# Sequence Changes at the Interface of a Minibinder for a DinB-like Domain-Containing Protein

The target is a DinB-like domain-containing protein.

Target sequence: MSVFHQPLREQIEALVDEHRQALAASLDGLTEEQARRRLVPSRTTLLGLVKHATFVEKVWFDEAVTGRSRAEIGIPKTPDQSFILAGSDTIESVRNAYRKACESSRRAVEKIDLDDLLPGNRRGPLPLRWVYLHVLRELAQHCGHADILREQILAAE

Starting binder sequence: GLRFAEGASDLLLTRGDLEDAVYVVFDEIKKAKNDDEILDIMKDAGQFFLNPDYAEIMTEVFRANVGYAFKDDPSLARRALAAFDEVLGRYL

Folding the sequences together gives this model.
Amino acid sequence: MSVFHQPLREQIEALVDEHRQALAASLDGLTEEQARRRLVPSRTTLLGLVKHATFVEKVWFDEAVTGRSRAEIGIPKTPDQSFILAGSDTIESVRNAYRKACESSRRAVEKIDLDDLLPGNRRGPLPLRWVYLHVLRELAQHCGHADILREQILAAE
Amino acid sequence: GLRFAEGASDLLLTRGDLEDAVYVVFDEIKKAKNDDEILDIMKDAGQFFLNPDYAEIMTEVFRANVGYAFKDDPSLARRALAAFDEVLGRYL
């Protein structure tokens, strides 16, 4: 069935999942050094973007849904900290954590309607439809960052 | 106190990332006991305001959201804005 004619929820979910897949796939075929490479004046790396995307999933589909603190969830207090790589972080570990977070996100909202309020964000209760649009915006922008970094990595080979 | 990663202003942050950071600052301000603590919180967050790439967006996000974030305490909203203006004025 064509996504163009599906109900709004399925359309949004399909676009979010498309970007989730694209971001995870941005690490395909790279070495650990390439994934950590500083290619722009900022400290942003391709691996750091995927680690940050895990943080975004947990803020919007764990914290916002459950009201658990970021410490209880195991994510940093602020988004800048989520880009920081530990020495033990690898393409495999970071990508696997991201895929698990995406799956947990799908389960967390599976029975929640678009107009239902998620209580746990600092803004107070927010409807799932806004959360989906916000996450889509986040993913689209960071996929753009990832595309450019990957282009630079591959061009330098 | 509130801490951002060293060099936090030197990352490719989206508007959404910046909004999340601003709401963390608002949450810390809600816990503050007095205006000196509010000002200290704003100084600690000043890294985002000193980065020319984000200063305009951070200012817009702060001002657009402070009324909503402090809708139940308009006096605190005004004091938060005063602290924001003082910090921004020190670095302009």

Every structure and every outcome described below is computed by a model, and none has been measured.

## Leucine 2 to Phenylalanine with Tyrosine 23 to Phenylalanine

The first mutant changes two binder positions. Leu2, in the N-terminal loop, only grazes the target's Lys77 and Thr78, while Tyr23, on helix 1, packs against the target's Arg122 and Arg123. The mutant is predicted to gain affinity for the target, and it becomes the reference. Phe2 now packs against Lys77 and Thr78, and Phe23 keeps both arginine contacts. The larger aromatic ring at position 2 probably covers more of the target surface, although the two mutations are not separated.

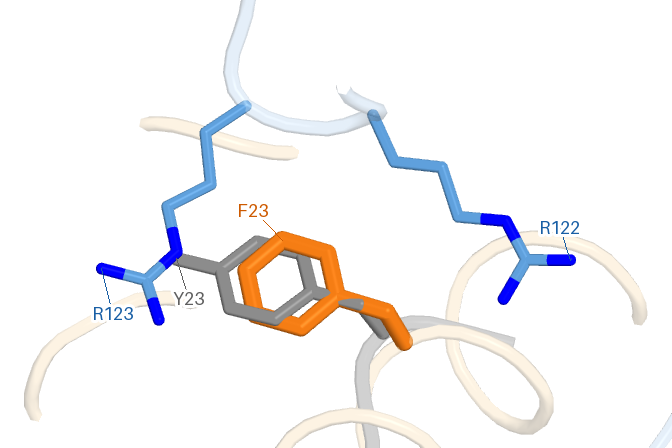
Close-up of tyrosine 23 to phenylalanine, with the old side chain in gray, the new one in orange and the target's Arg122 and Arg123 in blue. Dashes in these pictures mark polar contacts in a single prediction; the text goes by what most predictions agree on, which may be fewer bonds.

## Leucine 12 to Valine with Aspartate 20 to Histidine

Leu12, in the binder's loop, packs on the target's Thr44 and His145, and its backbone hydrogen-bonds to Thr44. Asp20, on helix 1, forms salt bridges with the target's Arg70 and Arg122 and packs on Pro79. The position of this mutant is simply stated: it is predicted to bind the target far worse, and the reference stands. The model cannot place it reliably, so no new contacts can be read. Histidine does not supply aspartate's negative charge, which may leave the two arginines unpaired.

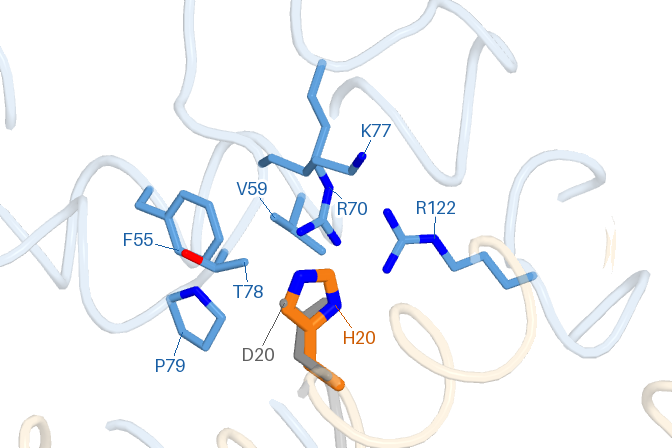
Close-up of aspartate 20 to histidine, laid onto the earlier design's pose, near the target's Arg70, Pro79 and Arg122.

## Leucine 12 to Asparagine with Lysine 31 to Tyrosine

The same Leu12 is replaced again, this time alongside Lys31, a helix 1 residue whose positive charge lies close to that of the target's Lys77. Predicted affinity class for the mutant: severely compromised. The reference is retained. Here too the modelled complex is too uncertain to yield contacts. Asparagine is polar where leucine is hydrophobic, so lost packing near Thr44 and His145 is a plausible cause, but the contribution of Tyr31 remains unknown.

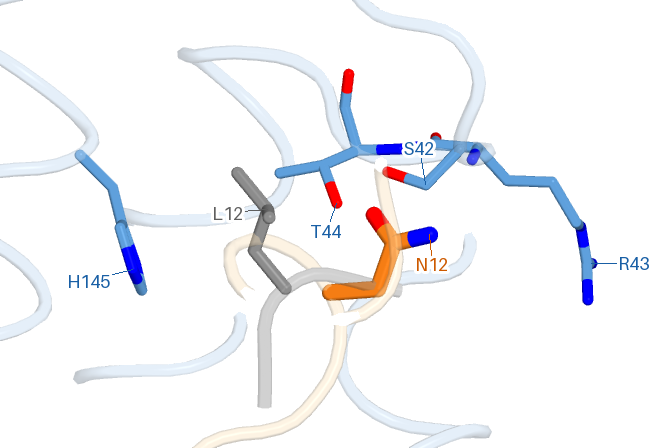
Close-up of leucine 12 to asparagine, laid onto the earlier design's pose, near the target's Thr44 and His145.

## Aspartate 10 to Tyrosine with Threonine 14 to Histidine

Both residues lie in the binder's loop. Asp10 packs on the target's Ser42 and Arg43 and shares a backbone-to-backbone hydrogen bond with Arg43. Thr14 hydrogen-bonds to Glu138 and packs on Glu138, Gln141 and His142. Together in the binder, and compared with the reference, these mutations produce much looser predicted binding, so neither is kept. No dependable arrangement at the interface emerges. Both new side chains are considerably larger than the old ones and may not fit the space available.

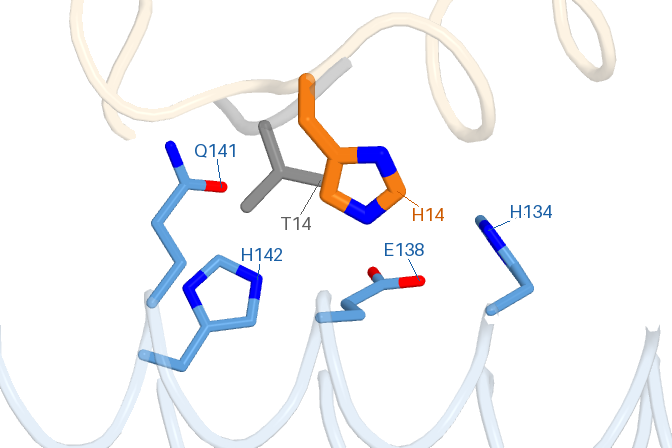
Close-up of threonine 14 to histidine, with the target's His134, Glu138, Gln141 and His142.

## Glutamate 28 to Aspartate with Tyrosine 68 to Phenylalanine

Glu28, on helix 1, forms a salt bridge with the target's Lys77. Tyr68, on helix 3, packs on Arg123, and its side chain hydrogen-bonds to that residue's backbone. The mutant is a weaker predicted binder than the reference, which is unchanged. Asp28 preserves the salt bridge and Phe68 preserves the packing, but phenylalanine has no hydroxyl group with which to make the hydrogen bond. That loss may contribute, as may the disappearance of the salt bridge between Asp20 and Arg122.

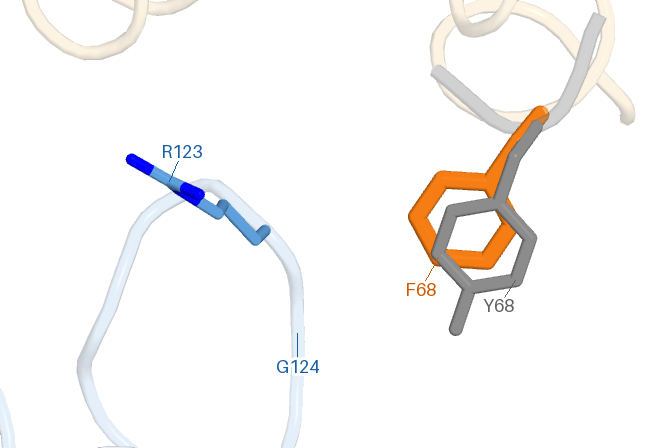
Close-up of tyrosine 68 to phenylalanine, with the target's Arg123 and Gly124.

## Threonine 14 to Glycine with Phenylalanine 23 to Leucine

Thr14 returns, with its hydrogen bond to the target's Glu138 and its packing on Glu138, Gln141 and His142. Phe23 packs on Arg122 and Arg123. The mutant is predicted to lose much of its affinity for the target, and the reference holds. Gly14 has only slight contact with its former partners, and Leu23 reaches Arg123 alone. Glycine has no side chain to hydrogen-bond or pack, which probably weakens this part of the interface, though the effect of Leu23 is not isolated.

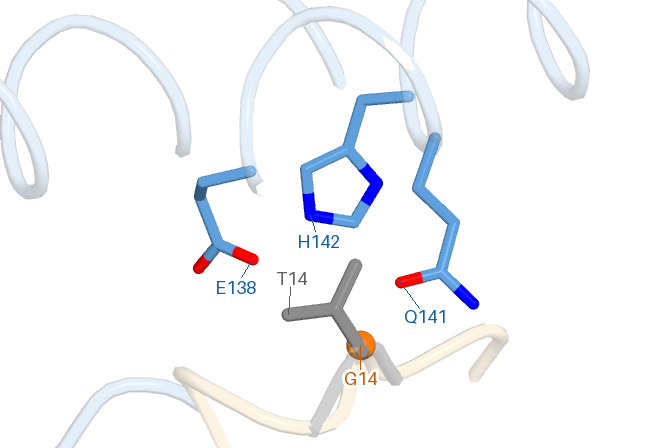
Close-up of threonine 14 to glycine, with the target's Glu138, Gln141 and His142.

## Glycine 16 to Leucine with Alanine 21 to Isoleucine

Both positions are on helix 1 and make only marginal contact: Gly16 with the target's His134 and Glu138, Ala21 with Pro79. In short, this mutant is predicted to bind the target worse, and the reference carries on. Yet Leu16 now packs on His134 and Glu138, and Ile21 on Pro79. These added contacts do not explain the result. One visible cost is the salt bridge between the binder's Glu19 and the target's Arg137, which the extra bulk may disturb.

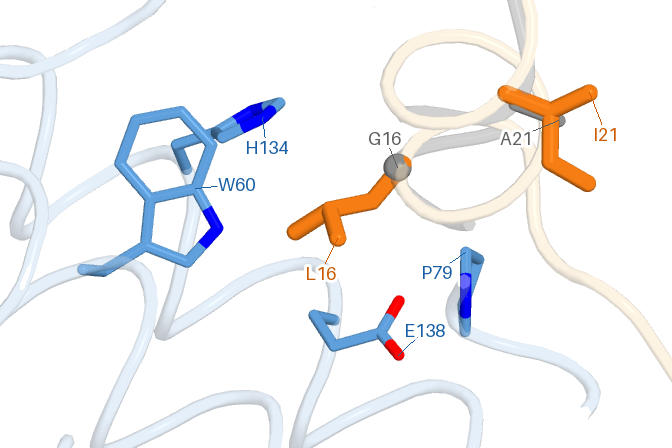
Close-up of glycine 16 to leucine and alanine 21 to isoleucine, with the target's Trp60, Pro79, His134 and Glu138.

## Leucine 12 to Glutamine with Aspartate 20 to Tryptophan

This mutant revisits Leu12, which packs on the target's Thr44 and His145, and Asp20, which bridges to Arg70 and Arg122. Predicted affinity class: strongly compromised. The reference is not replaced. The model again gives no trustworthy placement from which to read contacts. Tryptophan is large and uncharged, so it cannot replace aspartate's salt bridges. The polar glutamine may also harm the packing at position 12, and the two effects cannot be divided.

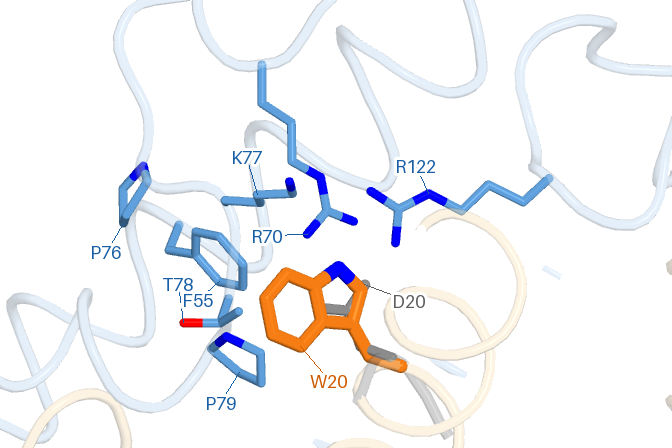
Close-up of aspartate 20 to tryptophan, laid onto the earlier design's pose, near the target's Phe55, Arg70, Pro79 and Arg122.

## Glutamate 6 to Leucine with Leucine 13 to Proline

In the binder's loop, Glu6 hydrogen-bonds through its backbone to the target's Arg43, and Leu13 packs on Phe83. Compared with the reference, the two mutations produce looser predicted binding, and they are set aside. The binder shifts on the target: Leu6 has faint contact with Asp80, Pro13 with Gln141, and Phe2 loses its packing on Lys77 and Thr78. The lost hydrophobic contact with Phe83 may matter, but the shift makes any single cause uncertain.

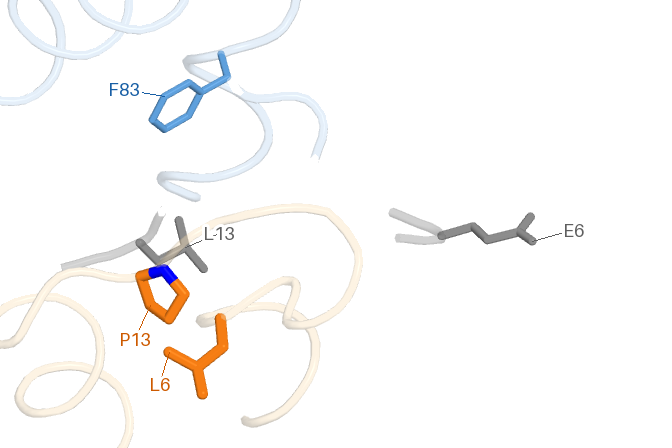
Close-up of leucine 13 to proline and glutamate 6 to leucine, with the target's Phe83.

## Leucine 11 to Phenylalanine with Aspartate 20 to Tyrosine

Leu11, in the loop, packs on the target's Arg43, Asp80 and Phe83, and Asp20 holds its salt bridges with Arg70 and Arg122. The mutant is a much weaker predicted binder than the reference, which remains in place. Phe11 keeps all three contacts. Tyr20 packs on Phe55, Val59, Arg70 and Pro79 and hydrogen-bonds to Glu63 and Arg70. Even so, tyrosine lacks the negative charge that balanced the arginines, and its many new contacts apparently do not compensate.

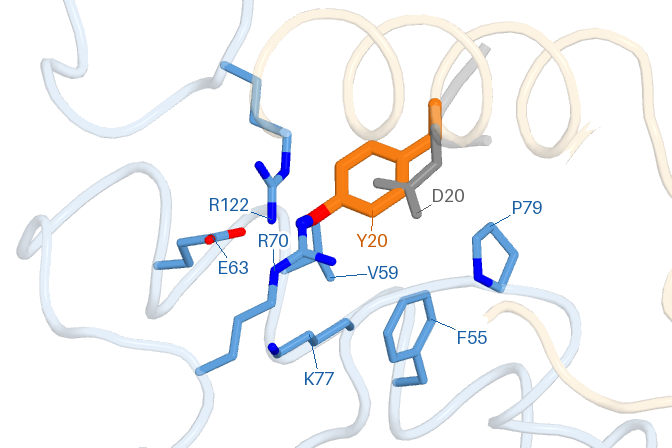
Close-up of aspartate 20 to tyrosine, with the target's Phe55, Glu63, Arg70, Pro79 and Arg122.

## Glutamate 6 to Proline with Alanine 69 to Valine

Glu6 contacts the target's Arg43 through a backbone hydrogen bond, while Ala69, on helix 3, has no steady contact with the target. The mutant is predicted to keep the affinity of the reference, which is therefore not updated. Pro6 retains the backbone hydrogen bond, and Val69 still touches nothing consistently. Elsewhere, small gains around Asp80 and Gln81 accompany the loss of Tyr68's packing on Arg123. The preserved contact at position 6 is consistent with the neutral result.

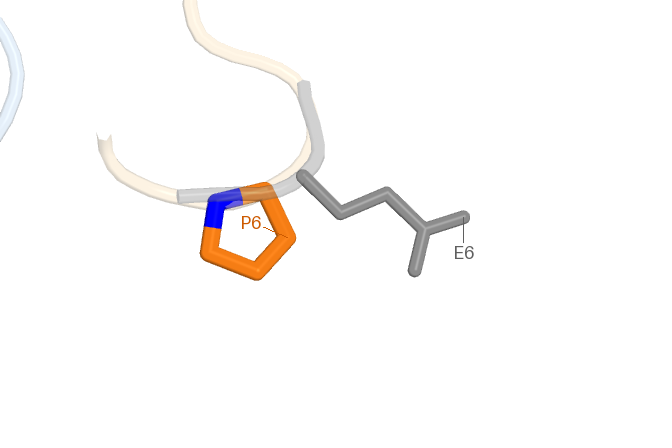
Close-up of glutamate 6 to proline, where no target residue is close enough to be drawn.

## Phenylalanine 2 to Glutamine with Aspartate 10 to Lysine

Phe2 packs on the target's Lys77 and Thr78. Asp10 packs on Ser42 and Arg43 and shares the backbone hydrogen bond with Arg43. The finding for this mutant is brief: it is predicted to bind the target far worse, and the reference persists. Its position on the target cannot be modelled with confidence. Lysine brings a positive charge towards Arg43, so repulsion is a likely factor, while the loss of the aromatic ring at position 2 may add to it.

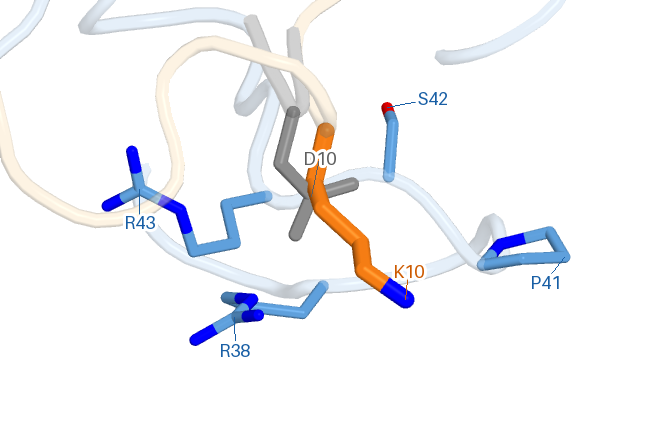
Close-up of aspartate 10 to lysine, with the target's Arg38, Pro41, Ser42 and Arg43.

## Aspartate 17 to Asparagine with Phenylalanine 23 to Leucine

Asp17, on helix 1, hydrogen-bonds to the target's His52 and His142 but sits near the like-charged Glu138. Phe23 packs on Arg122 and Arg123. Predicted affinity class: compromised. The reference stays as it is. Asn17 hydrogen-bonds to His52 and Glu138 and packs on Pro79, while Leu23 retains both arginine contacts. Asparagine removes the charge clash, but losing the hydrogen bond to His142 may cost more. The salt bridge between Glu19 and Arg137 also disappears.

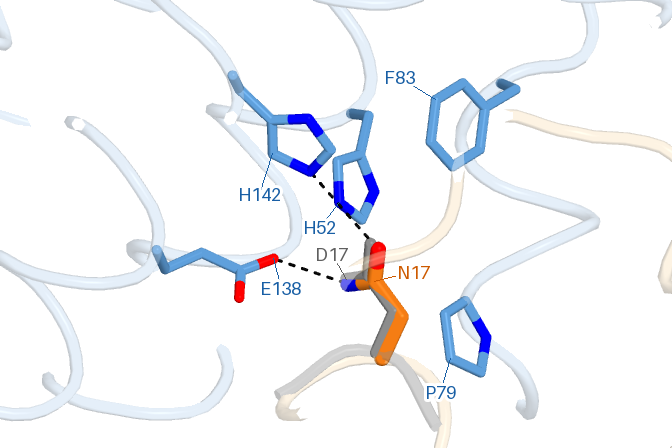
Close-up of aspartate 17 to asparagine, with the target's His52, Pro79, Glu138 and His142.

## Alanine 21 to Valine with Alanine 69 to Valine

Ala21 makes slight contact with the target's Pro79, and Ala69 has no steady contact with the target. In the binder, and compared with the reference, the two mutations produce tighter predicted binding, so both are carried forward in a new reference. Val21 packs on Pro79, as does Asp17, whereas Tyr68 loses its packing on Arg123. Valine's larger hydrophobic side chain plausibly strengthens the contact with Pro79. Val69 remains without a steady contact, but its share is not tested separately.

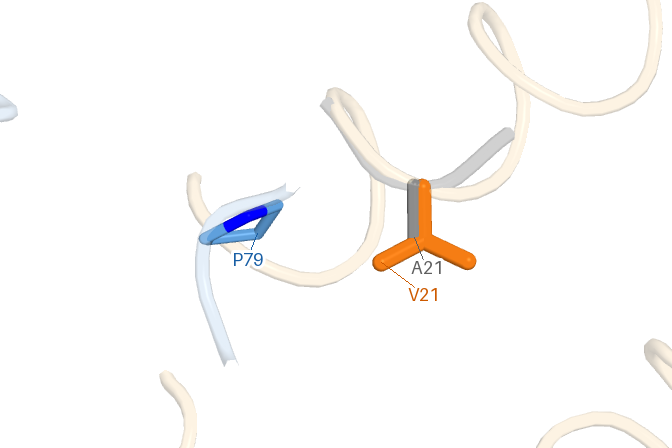
Close-up of alanine 21 to valine, with the target's Pro79.

## Alanine 8 to Lysine with Valine 24 to Isoleucine

Ala8, in the loop, packs on the target's Asp80, and Val24, on helix 1, packs on Thr78. The mutant is a weaker predicted binder than the reference, which is kept. Lys8 finds no steady partner, despite the opposite charge of Asp80, while Ile24 packs on both Thr78 and Arg122. The lost contact at position 8 may contribute, as may the loss of Glu6's backbone hydrogen bond to Arg43. The added contact at position 24 does not explain the decline.

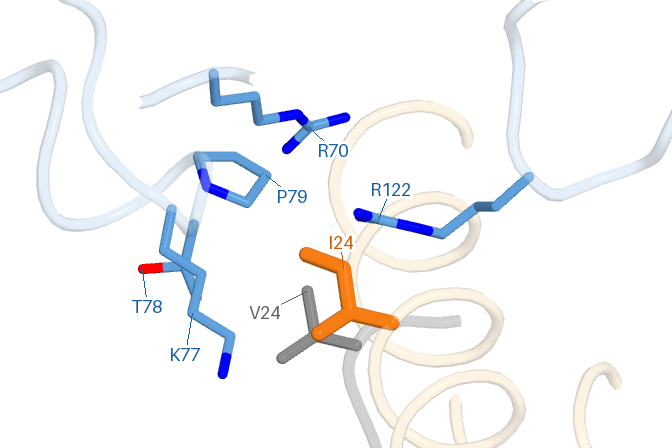
Close-up of valine 24 to isoleucine, with the target's Lys77, Thr78, Pro79 and Arg122.

## The Final Design

The best design overall is the reference carrying Phe2, Val21, Phe23 and Val69. It is predicted to bind far better than the starting design.

Final binder sequence: GFRFAEGASDLLLTRGDLEDVVFVVFDEIKKAKNDDEILDIMKDAGQFFLNPDYAEIMTEVFRANVGYVFKDDPSLARRALAAFDEVLGRYL

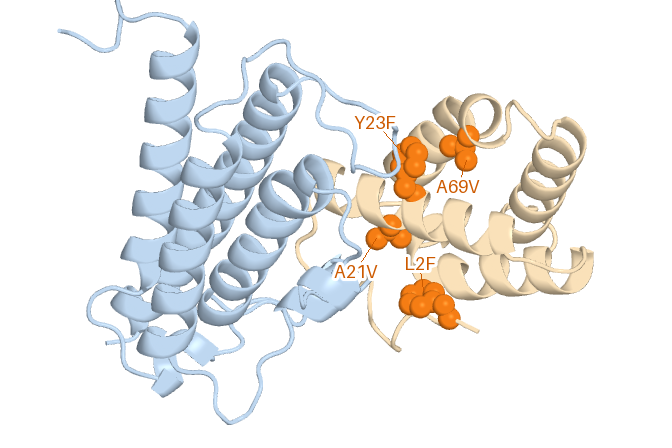
The whole final complex, with the target in pale blue, the binder in pale orange and the side chains that differ from the start as orange spheres.

## What This Target Favours in a Binder

The predictions favour a negatively charged helix 1 facing the target's basic residues. Asp20 is its clearest element: histidine, tryptophan and tyrosine all accompany large losses, although always beside a second mutation. Glu19, Asp27 and Glu28 also form salt bridges, with Arg123 and Arg137, Arg122, and Lys77 respectively. Asp17 appears better suited than asparagine to the site near His52 and His142.

In the loop, position 12 favours leucine. Valine, asparagine and glutamine all appear in far weaker mutants, which suggests a need for both hydrophobicity and sufficient size. Position 14 favours threonine, a small side chain that can hydrogen-bond, over glycine or histidine. Position 10 favours aspartate over tyrosine or lysine. Position 6 seems more tolerant, since proline preserves its backbone contact.

Hydrophobic side chains are favoured where they suit the surface: phenylalanine at position 2 over Lys77 and Thr78, phenylalanine at position 23 along Arg122 and Arg123, and valine at position 21 against Pro79. More bulk is not reliably better, as the mutant with Leu16 and Ile21 shows.

The predictions therefore advise against removing the acid at position 20, placing polar residues at position 12, adding positive charge near Arg43, or judging a mutation by its number of new contacts. Because the mutations were made in pairs, these remain inferences about positions rather than isolated effects.